# Fitting a minibinder to a bacterial protein tyrosine phosphatase

Our starting design was a helical minibinder of 68 residues, which sat with its first two helices against a bacterial protein tyrosine phosphatase.

The target: MELTAPYDNPYQGDTARVLFVCSVGLLRSPTAAAYFSGQGYNTRSCGSSVGMALIPISANLIEWAHQIVFMRYENKRETLALFQESDTVRDAIERKSVVFGIEDDFNYMQPELISELESCKHKLISVSRS

The starting binder: QKLSEKEIEELVKEARKLFEKILEAGDEEFAQYLHEAIIEALGYNSASEFRKELKYYLEYGEEYLKRQ

Structure prediction before any mutation:
Amino acid sequence: MELTAPYDNPYQGDTARVLFVCSVGLLRSPTAAAYFSGQGYNTRSCGSSVGMALIPISANLIEWAHQIVFMRYENKRETLALFQESDTVRDAIERKSVVFGIEDDFNYMQPELISELESCKHKLISVSRS
Amino acid sequence: QKLSEKEIEELVKEARKLFEKILEAGDEEFAQYLHEAIIEALGYNSASEFRKELKYYLEYGEEYLKRQ
């Protein structure tokens, strides 16, 4: 039996909430979410191809996030197109987002993908927002 | 024996229907948990092991929804 020591409290109000977005949400954005969660971020993942993704990007996820990370610029363009009818959501995407520029040719948790993610770490907001 | 990308896409099609239900119920936290569990299962070396794990998580998710 695994008795877990005290949990980190992920809902302390200053923990950065970061949403990672790739095309279908199966490989790159879950890898990013897992990797940076291990560094103290409160992370979620999703996909910008809403017909293919298990968890498509949504207004709720955009609102939840302090920062939105798109793996490629195409993911940001697809997301902006989804919210053509909401200037408020589009403004939030522009204000909250960065693009890592990581190509769609890596497997889940592949070491080369981890290296690419680490090289982009400087683009993330601080783990503690206060 | 690893699954091809096309085989993975076919296997997760049914998962999309379940995820749609979970998200329509507004339960983003459970959706993120189940998503992570399925992705971790995909990292196994065996196609037959992934198929078994996926079936388990889909049944688990359906049972979860019945209790909401």
């Amino acid at each position: 039996m695994e008795l877990t020591a005290p949990y980190d409290n992920p809902y302390q109000g200053d923990t950065a909430r970061v949403l990672f977005v790739c095309s279908v949400g199966l490989l790159r954005s879950p890898t990013a979410a897992a990797y940076f969660s291990g560094q103290g971020y409160n992370t979620r993942s999703c996909g910008s191809s809403v017909g293919m993704a298990l968890i498509p990007i949504s207004a709720n996820l955009i609102e939840w996030a302090h920062q939105i990370v798109f793996m490629r610029y195409e993911n940001k363009r697809e997301t902006l197109a989804l919210f053509q009818e909401s200037d408020t959501v589009r403004d939030a995407i522009e204000r909250k987002s960065v693009v890592f520029g990581i190509e769609d040719d890596f497997n889940y948790m592949q070491p080369e993908l981890i290296s690419e993610l680490e090289s982009c770490k400087h683009k993330l907001i601080s783990v503690s927002r206060s | 024996q690893k699954l091809s990308e096309k085989e993975i896409e076919e296997l997760v099609k049914e998962a999309r229907k379940l995820f749609e239900k979970i998200l329509e119920a507004g339960d983003e936290e459970f959706a993120q948990y189940l998503h992570e569990a399925i992705i971790e299962a995909l990292g196994y070396n065996s196609a037959s092991e992934f198929r078994k794990e996926l079936k388990y998580y889909l049944e688990y998710g359906e049972e979860y929804l019945k209790r909401q």

All structures and binding effects here were predicted by a model, and experiments might show something different.

On binder helix 1, R16 lay against the target's M52 and L54, and F19 against L54 and I55, all in one loop. On helix 2, E28 met the target's R44 and L61, while Q32 leaned on R44 and hydrogen-bonded to the backbone of S45. Farther along, H35 hydrogen-bonded to the target's G25 and S45, I39 rested on L26, P30 and Y108, and E40 also reached Y108.

Each step applied its changes to the running best and was judged against it.

## 1. V12A

We began on binder helix 1, where V12 only grazed the target's L54. Shortening it to alanine was predicted to be damaging, so valine stayed. Alanine still grazed L54, which left the loss without a clear explanation in the contacts.

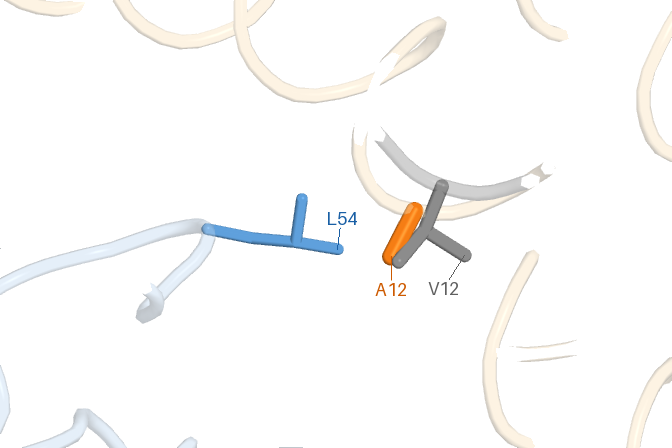
V12A beside target L54, with the old side chain in gray, the new one in orange and the target in blue. Throughout, dashed lines are the polar contacts of just the one model drawn; the text counts only contacts that most of the models share.

## 2. L23M

The binder's L23, also on helix 1, lightly brushed the target's L54, I55 and P56. With methionine there, the predicted effect was negative, and the change was dropped. M23 kept no lasting target contact, and binder E28 lost its packing against R44 and L61. Perhaps leucine helped position the neighboring helix.

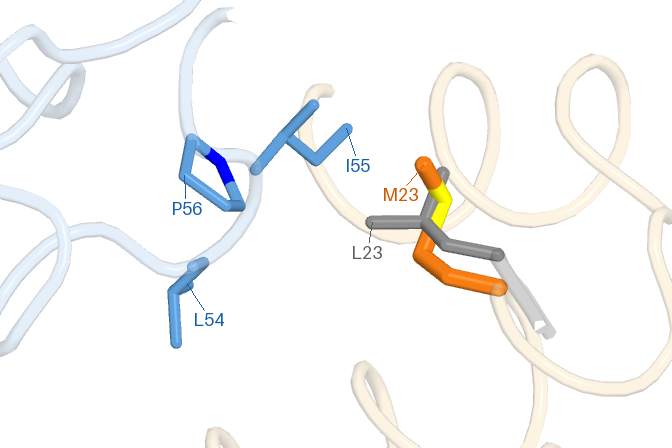
L23M with target residues L54, I55 and P56.

## 3. E28W

What about a large aromatic group in place of binder E28, which lay against the target's R44 and L61? Tryptophan was predicted to be damaging and was not kept. It retained both neighbors and reached the target's T4, but the binder shifted and its Q32 stopped packing against R44. The extra bulk may have unsettled the surrounding fit.

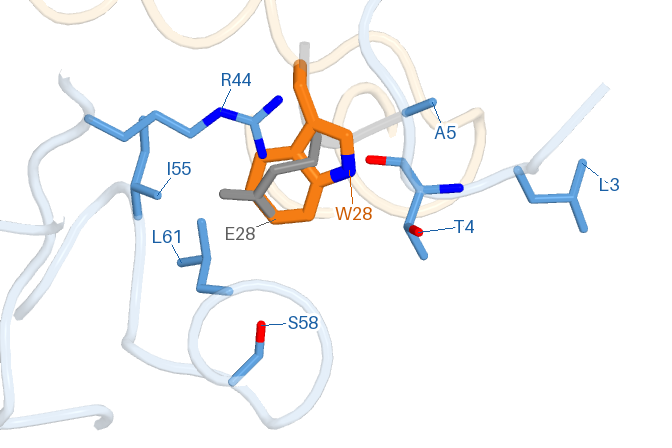
E28W among target residues including T4, R44, I55 and L61.

## 4. E28Q/Q32H/H35R/I39V

Four changes came together along helix 2. Binder E28 had touched the target's R44 and L61; Q32, R44 and S45; H35, G25, S45, L54 and I55; and I39, L26, P30 and Y108. The predicted effect was negative, leaving the starting design as the running best.

Q28 gave up both partners, and H32 lacked the hydrogen bond to S45, whereas R35 and V39 kept their predecessors' neighbors. Binder E5 also came near the like-charged target D104. The losses at 28 and 32 were plausible causes, though no change was isolated.

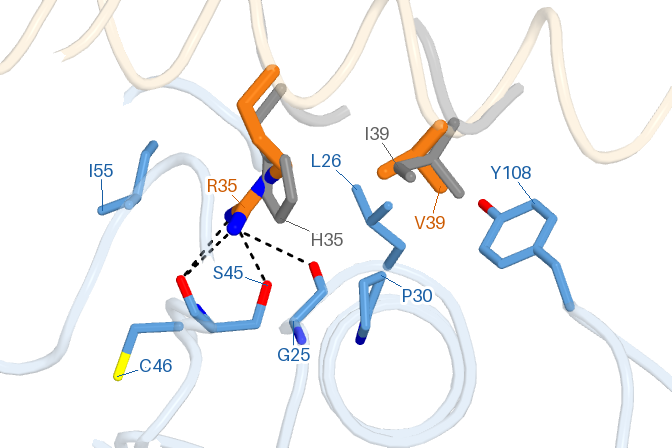
H35R and I39V with target residues including G25, L26, P30, S45 and Y108.

## 5. I8S/E9D/A31V/H35D

Binder I8, E9 and A31 made only glancing contact with the target's L26, M52 and I55, respectively, while H35 hydrogen-bonded to G25 and S45. Changing all four was predicted to be severely damaging, and the set was discarded. The variant could not be placed reliably on the target. An aspartate charge beside the target's hydrophobic L54 and I55 might have been costly, but it was only one suspect.

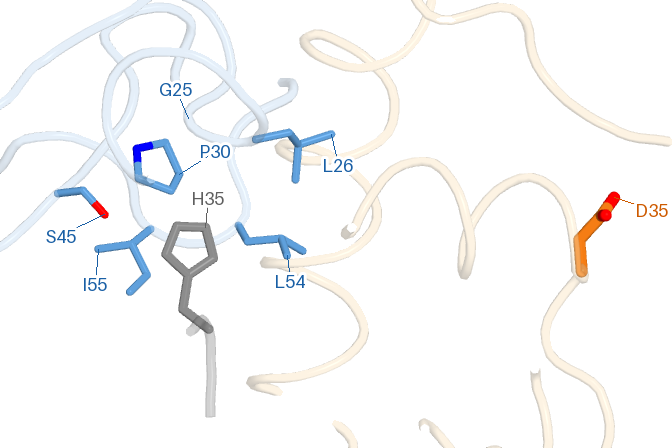
H35D overlaid on the earlier pose, with target residues including G25, S45, L54 and I55.

## 6. I39V

Now binder I39, which rested on the target's L26, P30 and Y108, became valine on its own. This was predicted to be advantageous and gave us a new running best. V39 touched the same residues with one carbon fewer, suggesting that the smaller side chain fitted more comfortably. Notice that this change had been part of the losing set in step 4: a group's result need not apply to each member.

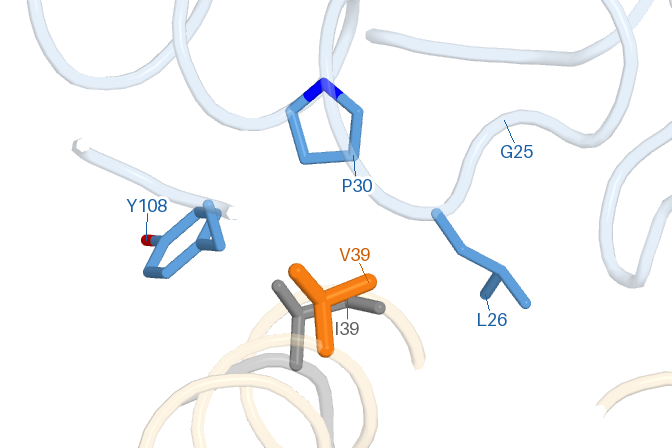
I39V with target residues G25, L26, P30 and Y108.

## 7. E5K/H35L

Binder E5 had no regular partner on the target, while H35 hydrogen-bonded to the target's G25 backbone and S45 and lay against L54 and I55. The predicted effect of the pair was positive, and both were carried forward.

K5 formed a salt bridge with the target's D104. L35 gave up the hydrogen bonds but stayed against L54 and I55, natural company for leucine. The gain could have come from charge pairing, hydrophobic fit or both.

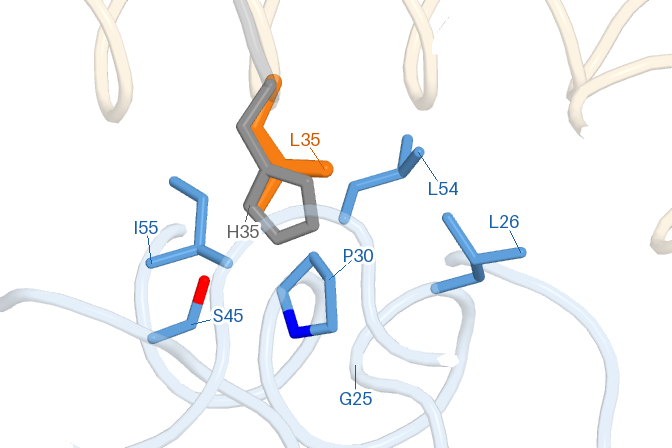
H35L with target residues including G25, S45, L54 and I55.

## 8. E28K

Next came a charge reversal at binder E28, beside the target's R44 and L61. Lysine was predicted to be strongly damaging, so glutamate remained. No dependable binding arrangement emerged. Repulsion from R44 was a reasonable guess, although it could not explain why uncharged tryptophan had also fallen short.

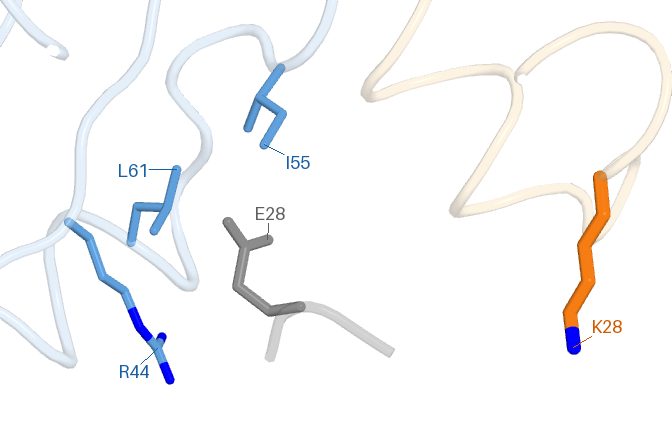
E28K overlaid on the earlier pose, with target R44, I55 and L61.

## 9. Q32M

In the running best, Q32 lay against the target's R44 and I55 and hydrogen-bonded to the S45 backbone. Methionine had a sharply negative predicted effect and was set aside. The binder's placement became uncertain. Methionine offered similar reach without an amide, so the missing hydrogen bond was a likely cause.

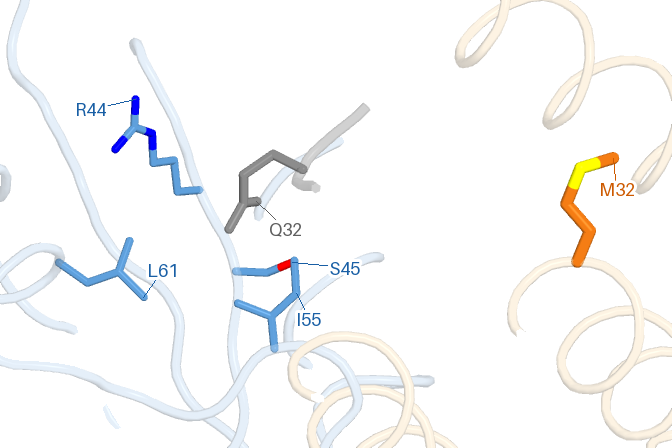
Q32M overlaid on the earlier pose, with target R44, S45, I55 and L61.

## 10. E28N/Q32E

This step moved a negative charge one turn along helix 2. Both original residues touched the target's R44, with E28 also meeting L61 and Q32 meeting I55 and S45. The pair was predicted to be highly damaging, and neither change survived. There was no trustworthy complex to inspect. Asparagine may have been too short, or glutamate, lacking glutamine's hydrogen-bond donor, may have suited the target backbone poorly.

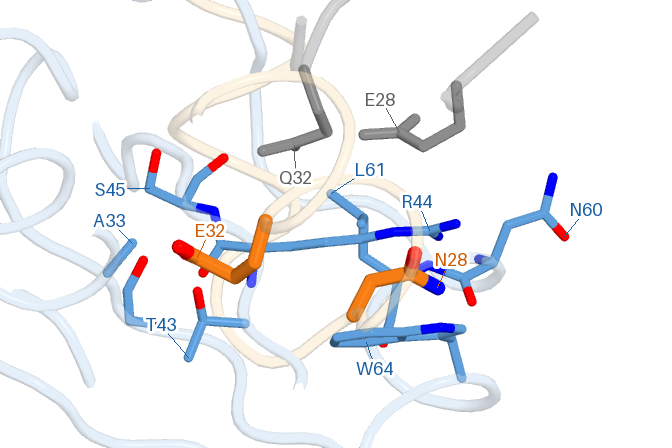
E28N and Q32E overlaid on the earlier pose, with target residues including R44, S45 and L61.

## 11. E9K

Back on helix 1, binder E9 rested against the target's M52. Lysine was predicted to be tolerated, with about the same result, so the running best kept E9. K9 also rested against M52, which suggested that this contact relied more on the side chain's carbon stem than on its charge.

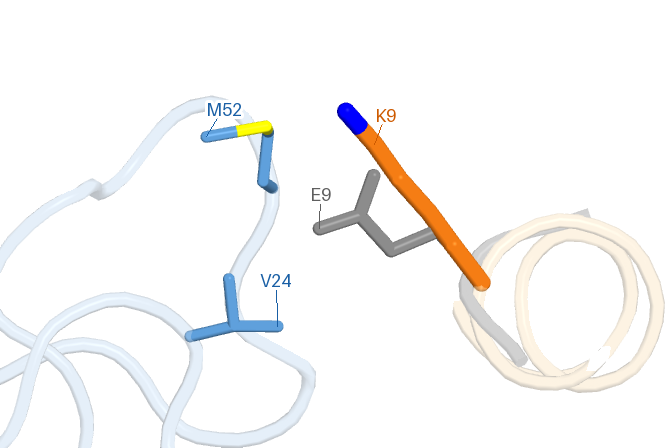
E9K with target residues V24 and M52.

## 12. E29A/F30V

Binder E29 skimmed the target's Y7, N9 and R44, while its neighbor F30 had no consistent target contact. When both were made smaller, the predicted effect was strongly negative, and the pair was rejected. The variant found no convincing position. It might have lost attraction to R44, or support that phenylalanine gave the binder's own fold.

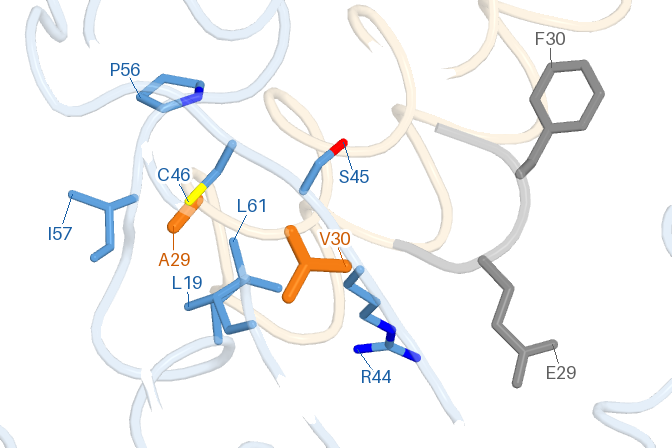
E29A and F30V overlaid on the earlier pose, with target residues including R44, S45 and L61.

## 13. E28L/Y56G

Here binder E28, against the target's R44 and L61, changed along with helix 3 residue Y56, which just reached the target's M1 and L3. The combination was predicted to be very damaging and went no further.

L28 kept L61 but lost R44, and G56 had no stable target contact. The target's L54 also traded binder R16 for V12 as a packing partner. Losing R44 may have mattered, but glycine could also have weakened helix 3.

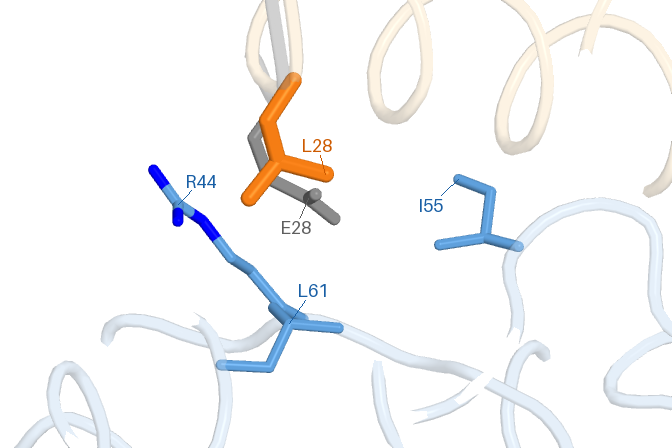
E28L with target residues R44, I55 and L61.

## 14. Q32N

Binder Q32, with its contacts to the target's R44, I55 and S45 backbone, was next shortened by one carbon. The predicted effect was large and negative, so glutamine stayed. The model offered no reliable placement. Since asparagine retained the amide, the likely lesson was that reach mattered as well as chemistry.

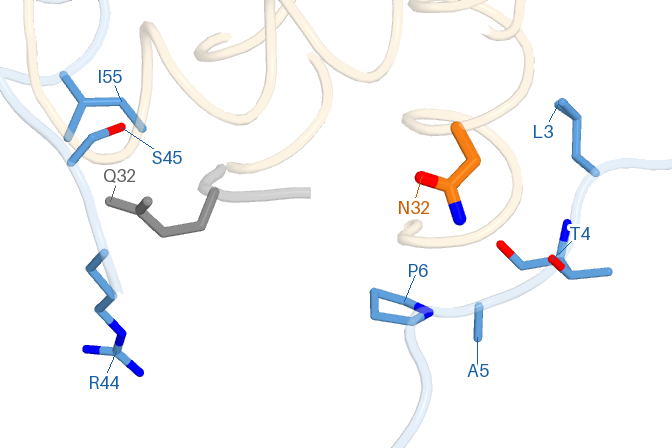
Q32N overlaid on the earlier pose, with target residues including R44, S45 and I55.

## 15. Q32E/V39I

This pair put an acid at binder Q32, the partner of the target's S45 backbone, and restored isoleucine at V39, beside L26, P30 and Y108. It was predicted to be severely damaging, and the running best held. How the variant would sit was unresolved. V39I undid an earlier gain and Q32E removed a hydrogen-bond donor, so both may have contributed.

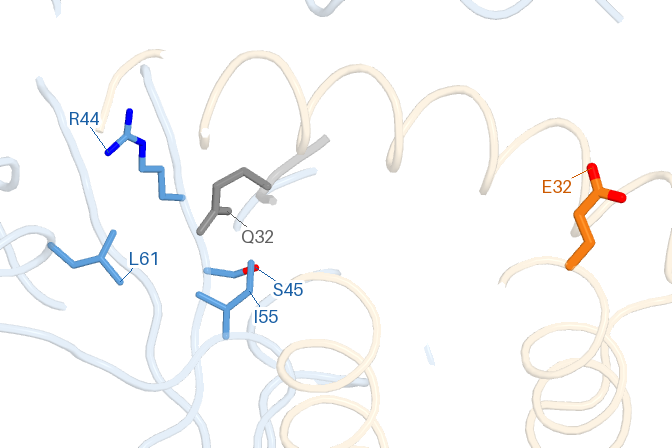
Q32E overlaid on the earlier pose, with target R44, S45, I55 and L61.

## 16. Q32I

Binder Q32 touched the target's hydrophobic I55 as well as R44 and S45, so how would isoleucine fare? It was predicted to be strongly damaging and was not adopted. Again the binder lacked a well-defined position. Like methionine, isoleucine had no side-chain group to replace the amide's bond to S45, which probably outweighed any hydrophobic benefit.

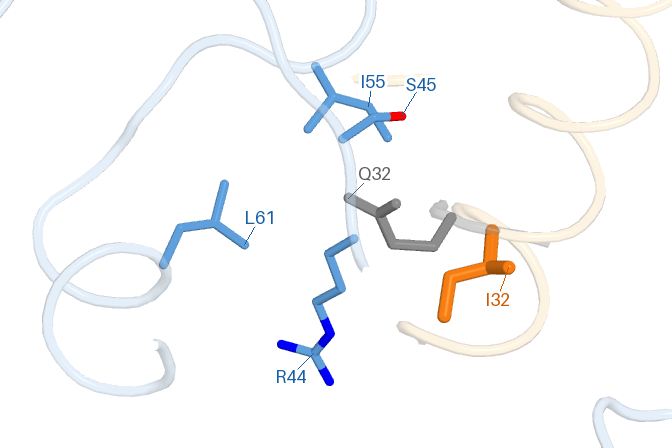
Q32I overlaid on the earlier pose, with target R44, S45, I55 and L61.

## 17. E36Q/A37E/L42A/G43S

Of these four helix 2 residues, E36, A37 and G43 had no persistent target contact, and L42 only brushed the target's L27. The set was predicted to be highly advantageous, and all four changes entered the running best.

Q36 lay against the target's P30 and hydrogen-bonded to both its backbone and Y108. S43 also settled against Y108, while E37 and A42 made no lasting target contact. On helix 1, K5 gained packing against the target's L27, and V12 against L26 and L54. The new hydrogen bonds made Q36 an attractive explanation, but it was never tested alone.

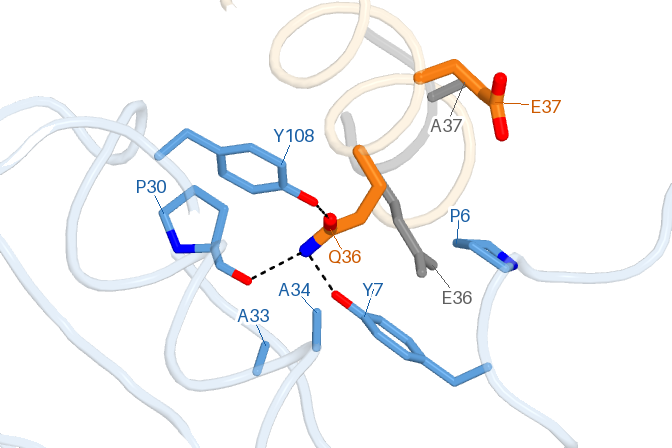
E36Q and A37E with target residues including P30, A33, A34 and Y108.

## 18. K2Y

In a loop at the binder's beginning, K2 made faint contact with the target's N107. The predicted effect of tyrosine was neutral, and lysine was retained. Y2 touched N107 just as faintly, as we might expect at the edge of an interface.

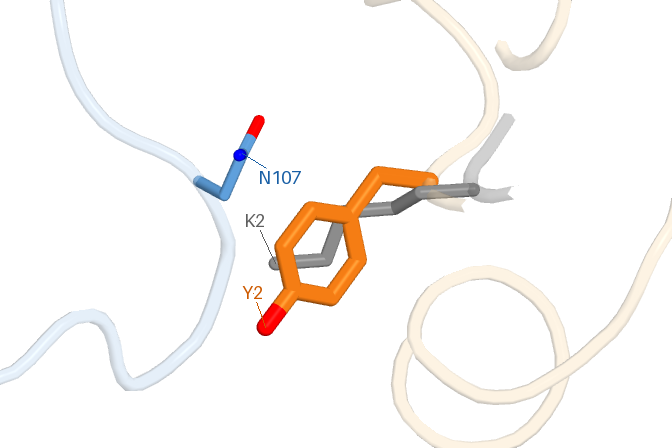
K2Y beside target residue N107.

## 19. R16N

Binder R16 hydrogen-bonded to the backbones of the target's G51 and M52 and leaned on L54. Asparagine was predicted to be tolerated, with little difference either way, and R16 stayed. N16 lost those hydrogen bonds and merely grazed L54, so the contacts did not explain the even result. Possibly the bonds had gained little over bonding to water.

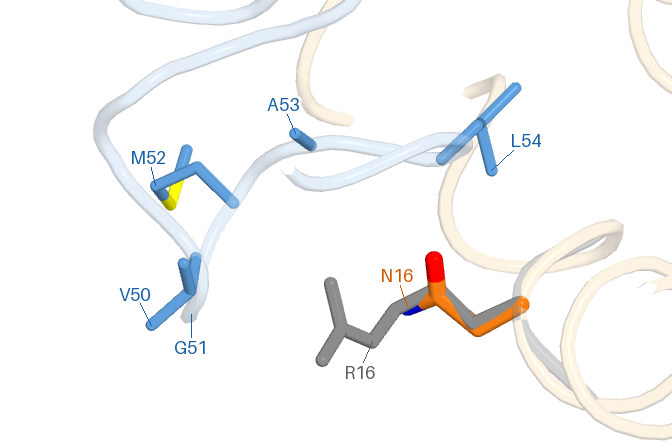
R16N with target residues V50, G51, M52, A53 and L54.

## What this target wants from a binder

The overall best was the design from step 17, carrying E5K/H35L/E36Q/A37E/I39V/L42A/G43S. It was predicted to be far better than the start, and its interface was modelled with confidence.

The final binder: QKLSKKEIEELVKEARKLFEKILEAGDEEFAQYLLQEIVEAASYNSASEFRKELKYYLEYGEEYLKRQ

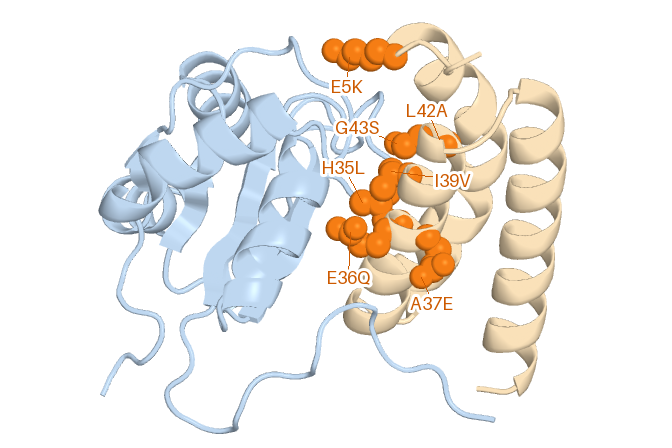
The whole final complex, with the target in pale blue, the binder in pale orange and the side chains that differ from the start as orange spheres.

The predictions favored an interface carried mainly by binder helix 2. Facing the target's R44 and S45, they preferred glutamate at 28 and especially glutamine at 32, whose amide reached the target backbone. Binder E29 added a salt bridge to R44 in the final design. Farther along, valine was preferred to isoleucine at 39, beside the target's L26 and Y108.

Other favored residues arrived in groups, so their individual worth remained uncertain: hydrophobic L35 against the target's L54 and I55, hydrogen-bonding Q36 at P30 and Y108, small S43 against Y108, and positive K5 opposite D104. On helix 1, V12 and F19 supplied hydrophobic packing around the target's L54, although F19 was never varied. Binder positions 2, 9 and 16 each accepted the substitution tested there alone.

The predictions argued against shortening Q32 or replacing its amide, putting lysine or tryptophan at 28, trimming V12 to alanine, and exchanging L23 for methionine. They also suggested caution in stripping the binder's aromatic F30 and Y56, since each was removed in a pair with a large predicted loss despite having little contact with the target.